# Designing a minibinder around a tryptophan

A tryptophan sits on a strand of the target, with a proline, isoleucines and phenylalanines nearby and charged loops at the edges of the site. The target is a pyridoxamine 5'-phosphate oxidase N-terminal domain-containing protein from a Candidatus Bathyarchaeota archaeon, and the binder is a helical protein of 71 residues. However plausible they look, all the structures and binding effects here are computed, not measured.

Target sequence: MSSNKMTPEDKESLFKKAYTTMFCSHNKDGTIHAAPIWFNYKDGVFYFVSIKKSKRVANLKRNNIVSLAFLEQGTKTGEKGDTPSKCALVYGKAEMGFEPEEGYVAFSKWVFNKYYSDMDQTFDFDHSNFVTVKVVPDKIVHFYP

Starting binder: MEKKTAELIQFLSDKGFDKETIELIVNAYKDFEDLFKDDLEPKDIVLEVIFYAAELFGRPKEYLKIYKKLQ

Backbone model:
């Protein structure tokens, strides 16, 4: 099933411009955990830095099947120049704890770069509290809502 | 009244946070309690609250001050 009406440019733009995604994982009781998380995106893969003791990480240890939901709100100006809202649904599996080639600190800064534009160069996440996460998509559905 | 809420308030008071900041953090935890593990220590709750707030509202300087005070 495919919603590929979205242009290739909008598909890539959505993932590069979005600051958060709704990261969905499986709670122990079978309900769905859904919470926003910062991410970055490169070469078809979504990257995250998650708090090690979070419910999300506990969920991923039990079941690494996940989904990511993206929404970029369009504009309705009432004049010319309206832009459409854009949506993507990503289905895939999470891998935790990999060693980034550029090192943990540089990786974390890259994931957070869109959000900490005025972050002090000396800012350093305590990696003992965080774990790396990546999601390689099995399927992506793109659509204009 | 929940024991975790009382523990969180006490932890933040001990760290010297003002009443307004404590209420903000505690209310965020209560609003999103289902997003947190049941057995977290107060420090870990505050860390996750800070990141949820930063992720939603994008004001890292304010949240960096809170983060540094926890260290």

Each step makes replacements in the template, the best binder so far, and is judged against it. Residues belong to the binder unless marked as the target's.

## Step 1: leucine 56 to tyrosine, leucine 64 to phenylalanine

What happens when two leucines become aromatic?

Result: The prediction comes out about level, so the template stays. On helix 3, Tyr56 rests against target Pro36 as leucine does. On helix 4, Phe64 keeps target Phe123 and also reaches target Trp38. There seems to be room for rings, without clear reward.

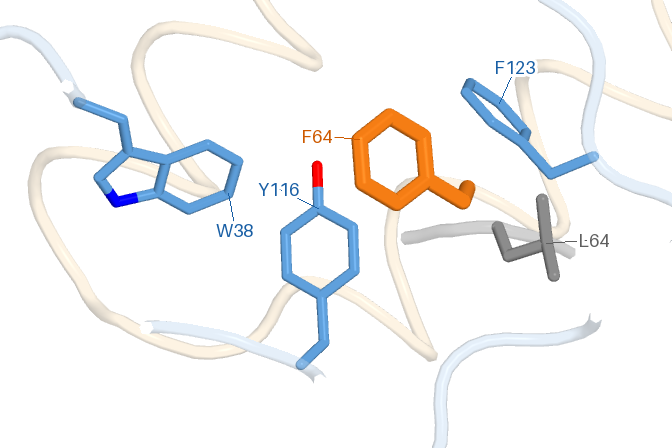
Leucine 64 to phenylalanine near target Trp38, Tyr116 and Phe123, with the old side chain gray, the new one orange and target residues blue. Each close-up shows one of several predicted models, with close polar atoms joined by dashes; the discussion ignores those that don't recur across predictions.

## Step 2: glutamate 55 to isoleucine, leucine 56 to methionine

Can helix 3 trade an acid for grease?

Result: The pair comes out ahead in the prediction and becomes the template. Glu55 lies against target Ile37 and Trp38, hydrogen-bonding to the latter's backbone. Ile55 gives up that bond but keeps both neighbors and adds target Pro36, which Met56 also touches. Nonpolar packing probably suits this strand better than a charge, though neither replacement is tested alone.

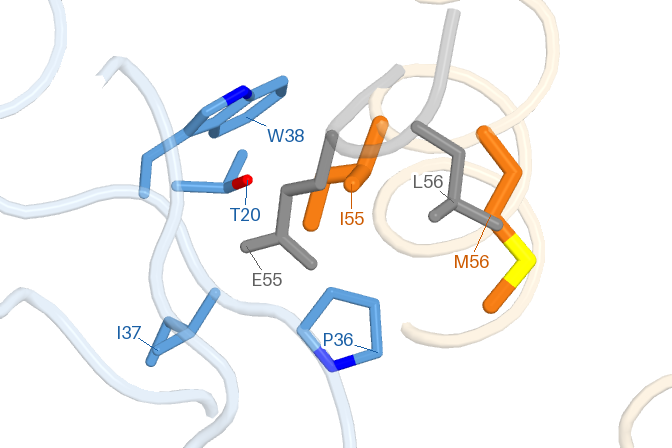
Glutamate 55 to isoleucine and leucine 56 to methionine beside target Pro36, Ile37 and Trp38.

## Step 3: alanine 54 to phenylalanine, lysine 61 to tyrosine, leucine 64 to serine, lysine 68 to asparagine

How do two new rings and two small polar groups fare?

Result: The predicted effect is strongly negative. Phe54 adds target Phe123 to its contact with target Trp38, but Ser64 loses target Gln121 and Thr122. Replacing the lysines removes salt bridges to target Asp118 and Asp124. The binder shifts, perhaps because helix 4 loses so much grip.

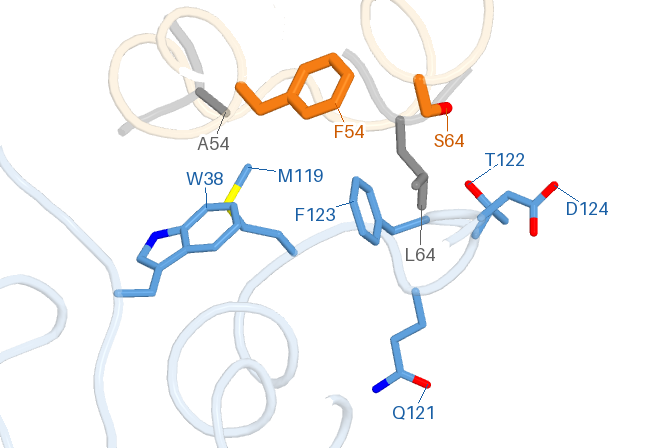
Leucine 64 to serine and alanine 54 to phenylalanine near target Trp38, Thr122 and Phe123.

## Step 4: isoleucine 50 to alanine, tyrosine 52 to glutamate

What follows from shrinking one helix 3 residue and charging another?

Result: This design falls far behind in the prediction. Ala50 no longer reaches target Phe123, and Glu52 only grazes target Pro36, where the tyrosine covers target Ala35. Either loss of nonpolar contact could be responsible.

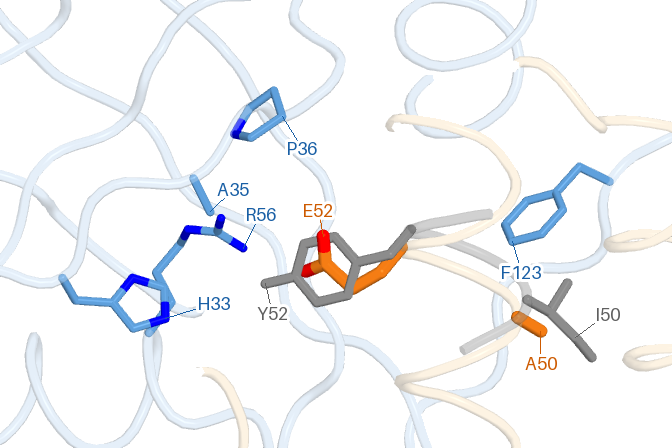
Tyrosine 52 to glutamate and isoleucine 50 to alanine near target Ala35, Pro36 and Phe123.

## Step 5: leucine 24 to tyrosine, lysine 30 to arginine, proline 60 to arginine, leucine 64 to alanine

What comes of changing helices 2 and 4 together?

Result: The predicted effect is large and negative. Positions 24 and 30 stay clear of the target. Arg60 abandons proline's contacts with target Tyr115, Tyr116 and Met119, while Ala64 retains only target Thr122. The binder shifts, plausibly from the thinner packing along helix 4.

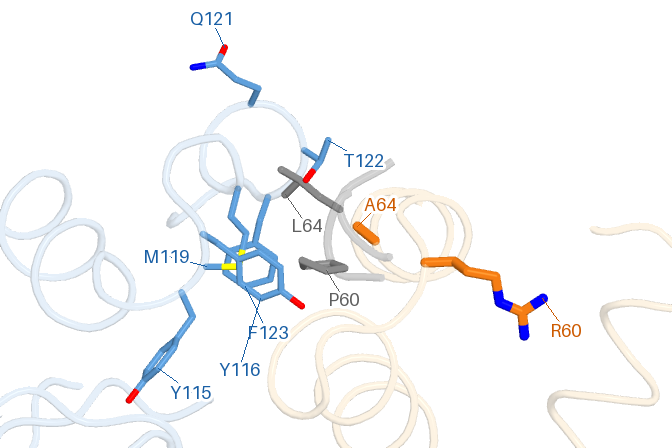
Leucine 64 to alanine and proline 60 to arginine near target Tyr115, Tyr116 and Phe123.

## Step 6: leucine 35 to lysine, aspartate 44 to asparagine

Does a more positive binder suit this site?

Result: It comes out far behind, with no reliable predicted placement on the target. In the template, Leu35 of helix 2 lies on target Ala35 and hydrogen-bonds to the backbone of target His33, while Asp44 pairs with target Lys53. Added positive charge may be unwelcome near the target's lysines.

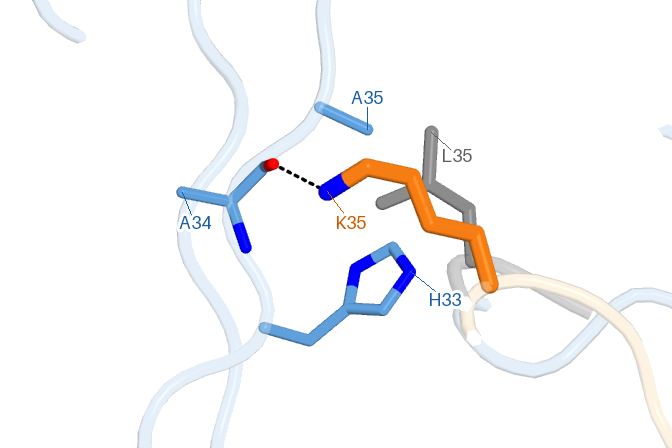
Leucine 35 to lysine beside target His33, Ala34 and Ala35.

## Step 7: leucine 40 to glutamine, leucine 64 to serine

Can polar side chains stand in for these leucines?

Result: The predicted effect is negative. Gln40, in a loop, gains a hydrogen bond to the backbone of target Lys53, while Asp44 loses its salt bridge there. Ser64 merely brushes the target's Gln121 to Phe123 stretch, where leucine fits snugly, suggesting again that this position needs bulk.

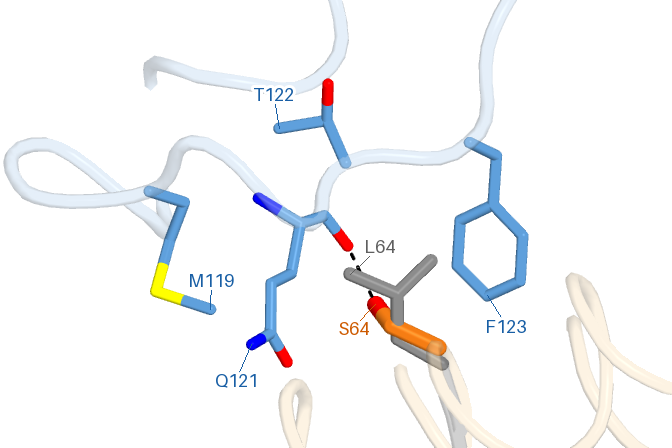
Leucine 64 to serine beside target Gln121, Thr122 and Phe123.

## Step 8: aspartate 31 to lysine, phenylalanine 36 to valine, lysine 37 to asparagine, tyrosine 63 to phenylalanine

What does reworking the loop after helix 2, along with two helix positions, do?

Result: The predicted effect is positive, and all four replacements enter the template. Asn37 keeps target Lys55 but leaves target Ser54. Val36 and Phe63 make only glancing contact, and Lys31 none. Elsewhere, Glu48 gains a hydrogen bond to the backbone of target Lys55, and Tyr67 one to target Asn129. Removing a positive charge beside target Lys55 may help, but the credit cannot be divided.

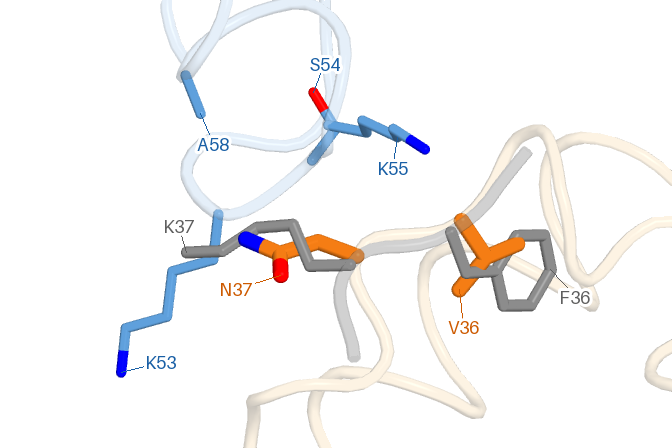
Lysine 37 to asparagine and phenylalanine 36 to valine near target Lys53, Ser54 and Lys55.

## Step 9: tyrosine 29 to phenylalanine, leucine 40 to alanine

What is the effect of trimming two side chains?

Result: The trimmed design comes out ahead in the prediction and is the new template. Position 29 stays off the target, and Ala40 has less contact with target Lys53 than leucine. Asn37 now hydrogen-bonds to that lysine's backbone and touches target Ser54, so the loop may settle better. Asp44 loses its salt bridge, which therefore looks dispensable.

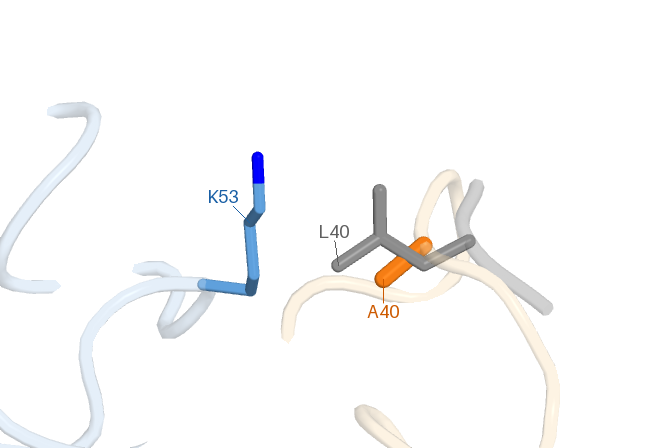
Leucine 40 to alanine beside target Lys53.

## Step 10: tyrosine 52 to glutamate, proline 60 to arginine

How do these two charges behave together?

Result: The prediction puts them far behind. Arg60 exchanges packing on target Tyr115 and Tyr116 for a salt bridge to target Asp118. Glu52 again leaves target Ala35, and Leu35 and Glu48 lose their hydrogen bonds to the target's backbone. The new ion pair apparently cannot cover these losses.

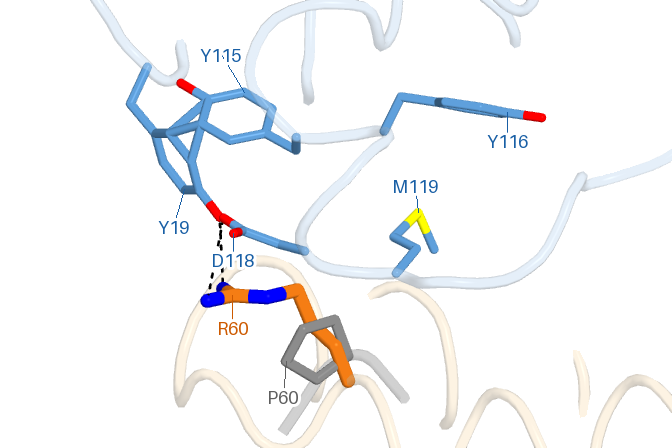
Proline 60 to arginine near target Tyr115, Tyr116 and Asp118.

## Step 11: alanine 28 to phenylalanine, proline 60 to arginine

How does the arginine fare with a different partner?

Result: The predicted effect is roughly neutral, and the template is unchanged. Phe28 makes no lasting target contact. This time Arg60 lies against target Trp38 and Tyr116, hydrogen-bonding to target Asn113 and the backbones of target Phe112 and Gln121. Since arginine can be accommodated, suspicion for step 10 falls on Glu52.

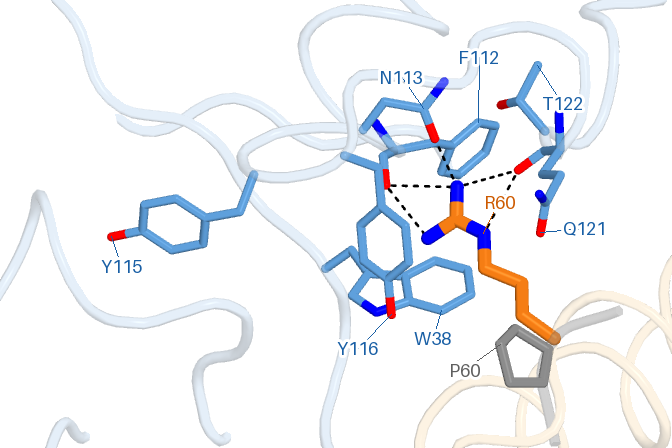
Proline 60 to arginine among target Trp38, Phe112, Asn113, Tyr116 and Gln121.

## Step 12: lysine 61 to glutamine, tyrosine 67 to lysine

What if helix 4 carries its positive charge farther along?

Result: The predicted effect is heavily negative, and no dependable binding arrangement emerges. In the template, Lys61 touches target Met119, while Tyr67 lies against target Phe123 and Phe130 and hydrogen-bonds to the backbone of target Asp124. Lysine is probably a poor substitute for a ring there.

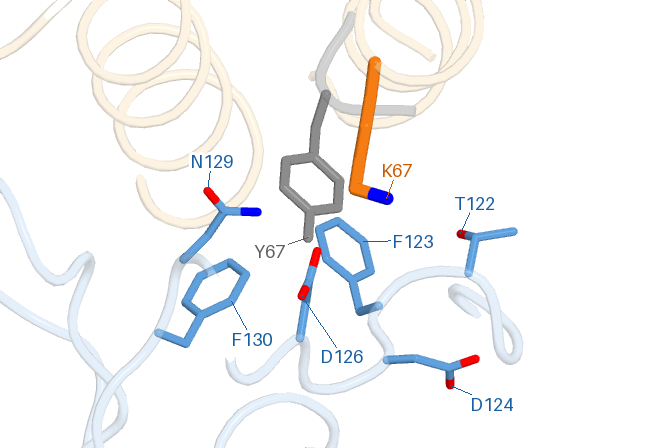
Tyrosine 67 to lysine near target Phe123, Asp124 and Phe130.

## Step 13: leucine 47 to alanine, methionine 56 to leucine, proline 60 to serine, leucine 64 to valine

Can helices 3 and 4 work with shorter side chains?

Result: The design lands far behind in the prediction, its position on the target uncertain. Leu56 only restores the starting residue. The others shrink or replace side chains covering target Ile51 and Asn129, Tyr115 and Tyr116, and Gln121 to Phe123, so the losses may accumulate.

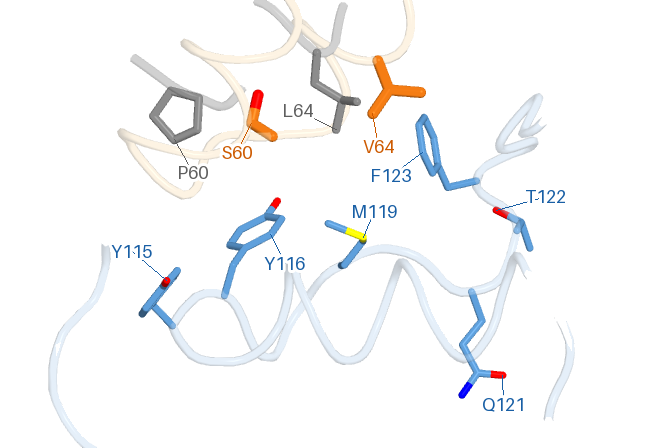
Leucine 64 to valine and proline 60 to serine near target Tyr115, Tyr116 and Phe123.

## Step 14: phenylalanine 51 to asparagine, isoleucine 55 to tyrosine

Can the ring move one turn along helix 3?

Result: A large negative effect is predicted. Phe51 nestles among target Trp38, Ile51, Phe112 and Phe130, whereas Asn51 reaches only the isoleucine. Tyr55 keeps the same neighbors as Ile55, making the vacated aromatic cluster the likelier cause.

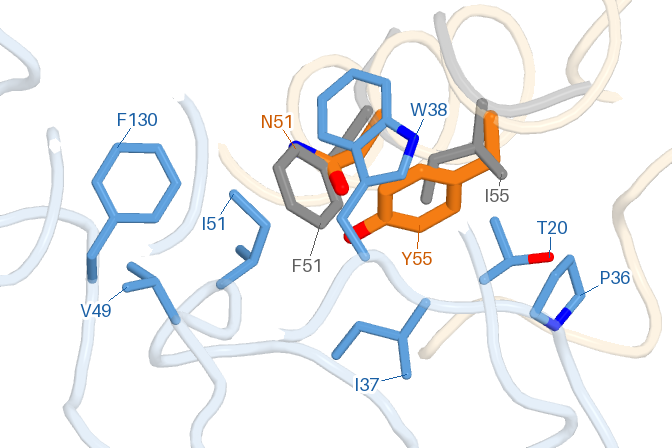
Isoleucine 55 to tyrosine and phenylalanine 51 to asparagine near target Trp38, Ile51 and Phe130.

## Step 15: leucine 47 to methionine, tyrosine 52 to valine, phenylalanine 63 to tyrosine, lysine 68 to phenylalanine

What does redistributing nonpolar side chains do?

Result: It comes out well behind in the prediction, by a large margin. Met47 adds target Phe130, but Val52 moves from target Ala35 to Pro36, and Tyr63 loses its faint contact. Phe68 swaps the salt bridge with target Asp124 for packing on target Phe123. Extra nonpolar contact seems not to replace what Tyr52 and Lys68 supply.

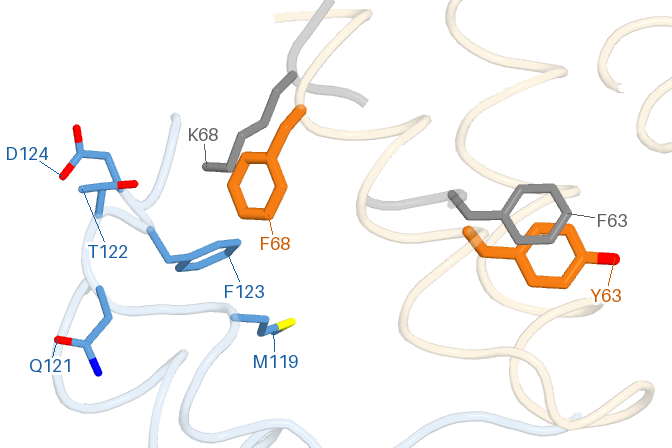
Lysine 68 to phenylalanine and phenylalanine 63 to tyrosine near target Phe123 and Asp124.

## Step 16: valine 36 to tyrosine, tyrosine 67 to methionine

What if the loop gains a tyrosine and helix 4 gives one up?

Result: The predicted effect is sharply negative. Tyr36, like valine, just skims target Lys55. Met67 keeps target Phe130 but loses target Phe123 and the hydrogen bond to target Asp124. Leu35, Phe51 and Met56 also shed contacts, so Tyr67 may help seat the whole binder.

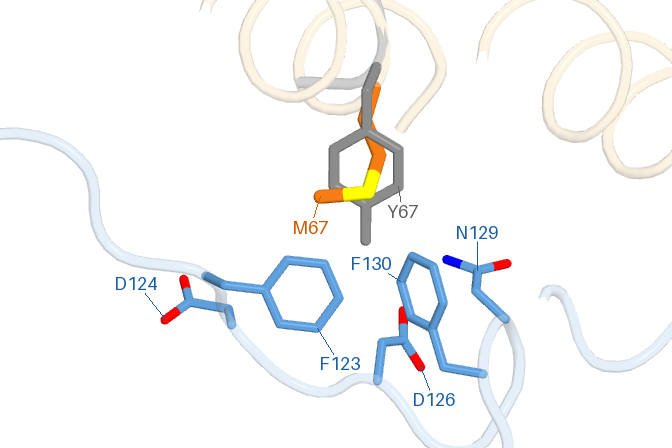
Tyrosine 67 to methionine near target Phe123, Asp124 and Phe130.

## Step 17: glutamate 48 to tyrosine, phenylalanine 51 to tyrosine

How does helix 3 take two more tyrosines?

Result: They finish far behind in the prediction. Tyr48 gains target Ile51 but loses the hydrogen bond to the backbone of target Lys55. Tyr51 bonds to the backbone of target Trp38 and leaves target Phe130, while Leu35 lets go of target His33. Burying a hydroxyl may be costly, though this mixed exchange does not fully explain the drop.

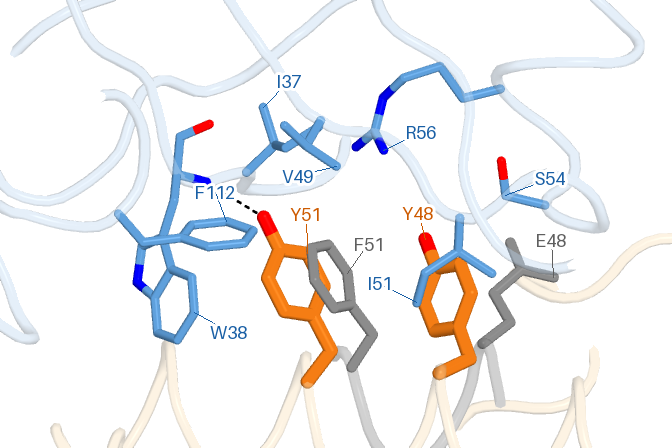
Phenylalanine 51 to tyrosine and glutamate 48 to tyrosine near target Trp38, Ile51 and Ser54.

## The resulting binder

The best design is the template from step 9, carrying the replacements of steps 2, 8 and 9. It comes out far ahead of the start in the prediction, with a confidently modelled interface.

Final binder: MEKKTAELIQFLSDKGFDKETIELIVNAFKKFEDLVNDDAEPKDIVLEVIFYAAIMFGRPKEFLKIYKKLQ

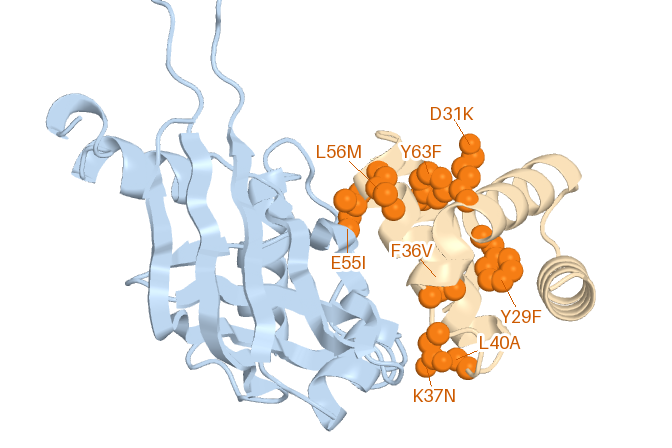
The whole final complex, with the target pale blue, the binder pale orange and side chains that differ from the start as orange spheres.

## What does this target want from a binder?

Every step combines replacements, so preferences at single positions are inferences. At the center, the predictions favor a nonpolar helix 3: phenylalanine at 51 in the cluster around target Trp38, isoleucine at 55 and methionine at 56 by target Pro36, tyrosine at 52 over target Ala35, and leucine at 47 against target Ile51.

Along helix 4, they favor a bulky nonpolar residue at 64, tyrosine at 67 against target Phe123 and Phe130, and lysine at 68 opposite target Asp124. Proline serves at 60, where arginine can also fit. Near target His33 and the Lys53 to Lys55 stretch, they favor Leu35, a small residue at 40, and hydrogen bonds to the target's backbone from Asn37 and Glu48.

The predictions argue against polar groups at 51, shrinking 64, removing the rings at 52 or 67, and giving up established nonpolar packing for a new hydrogen bond or salt bridge.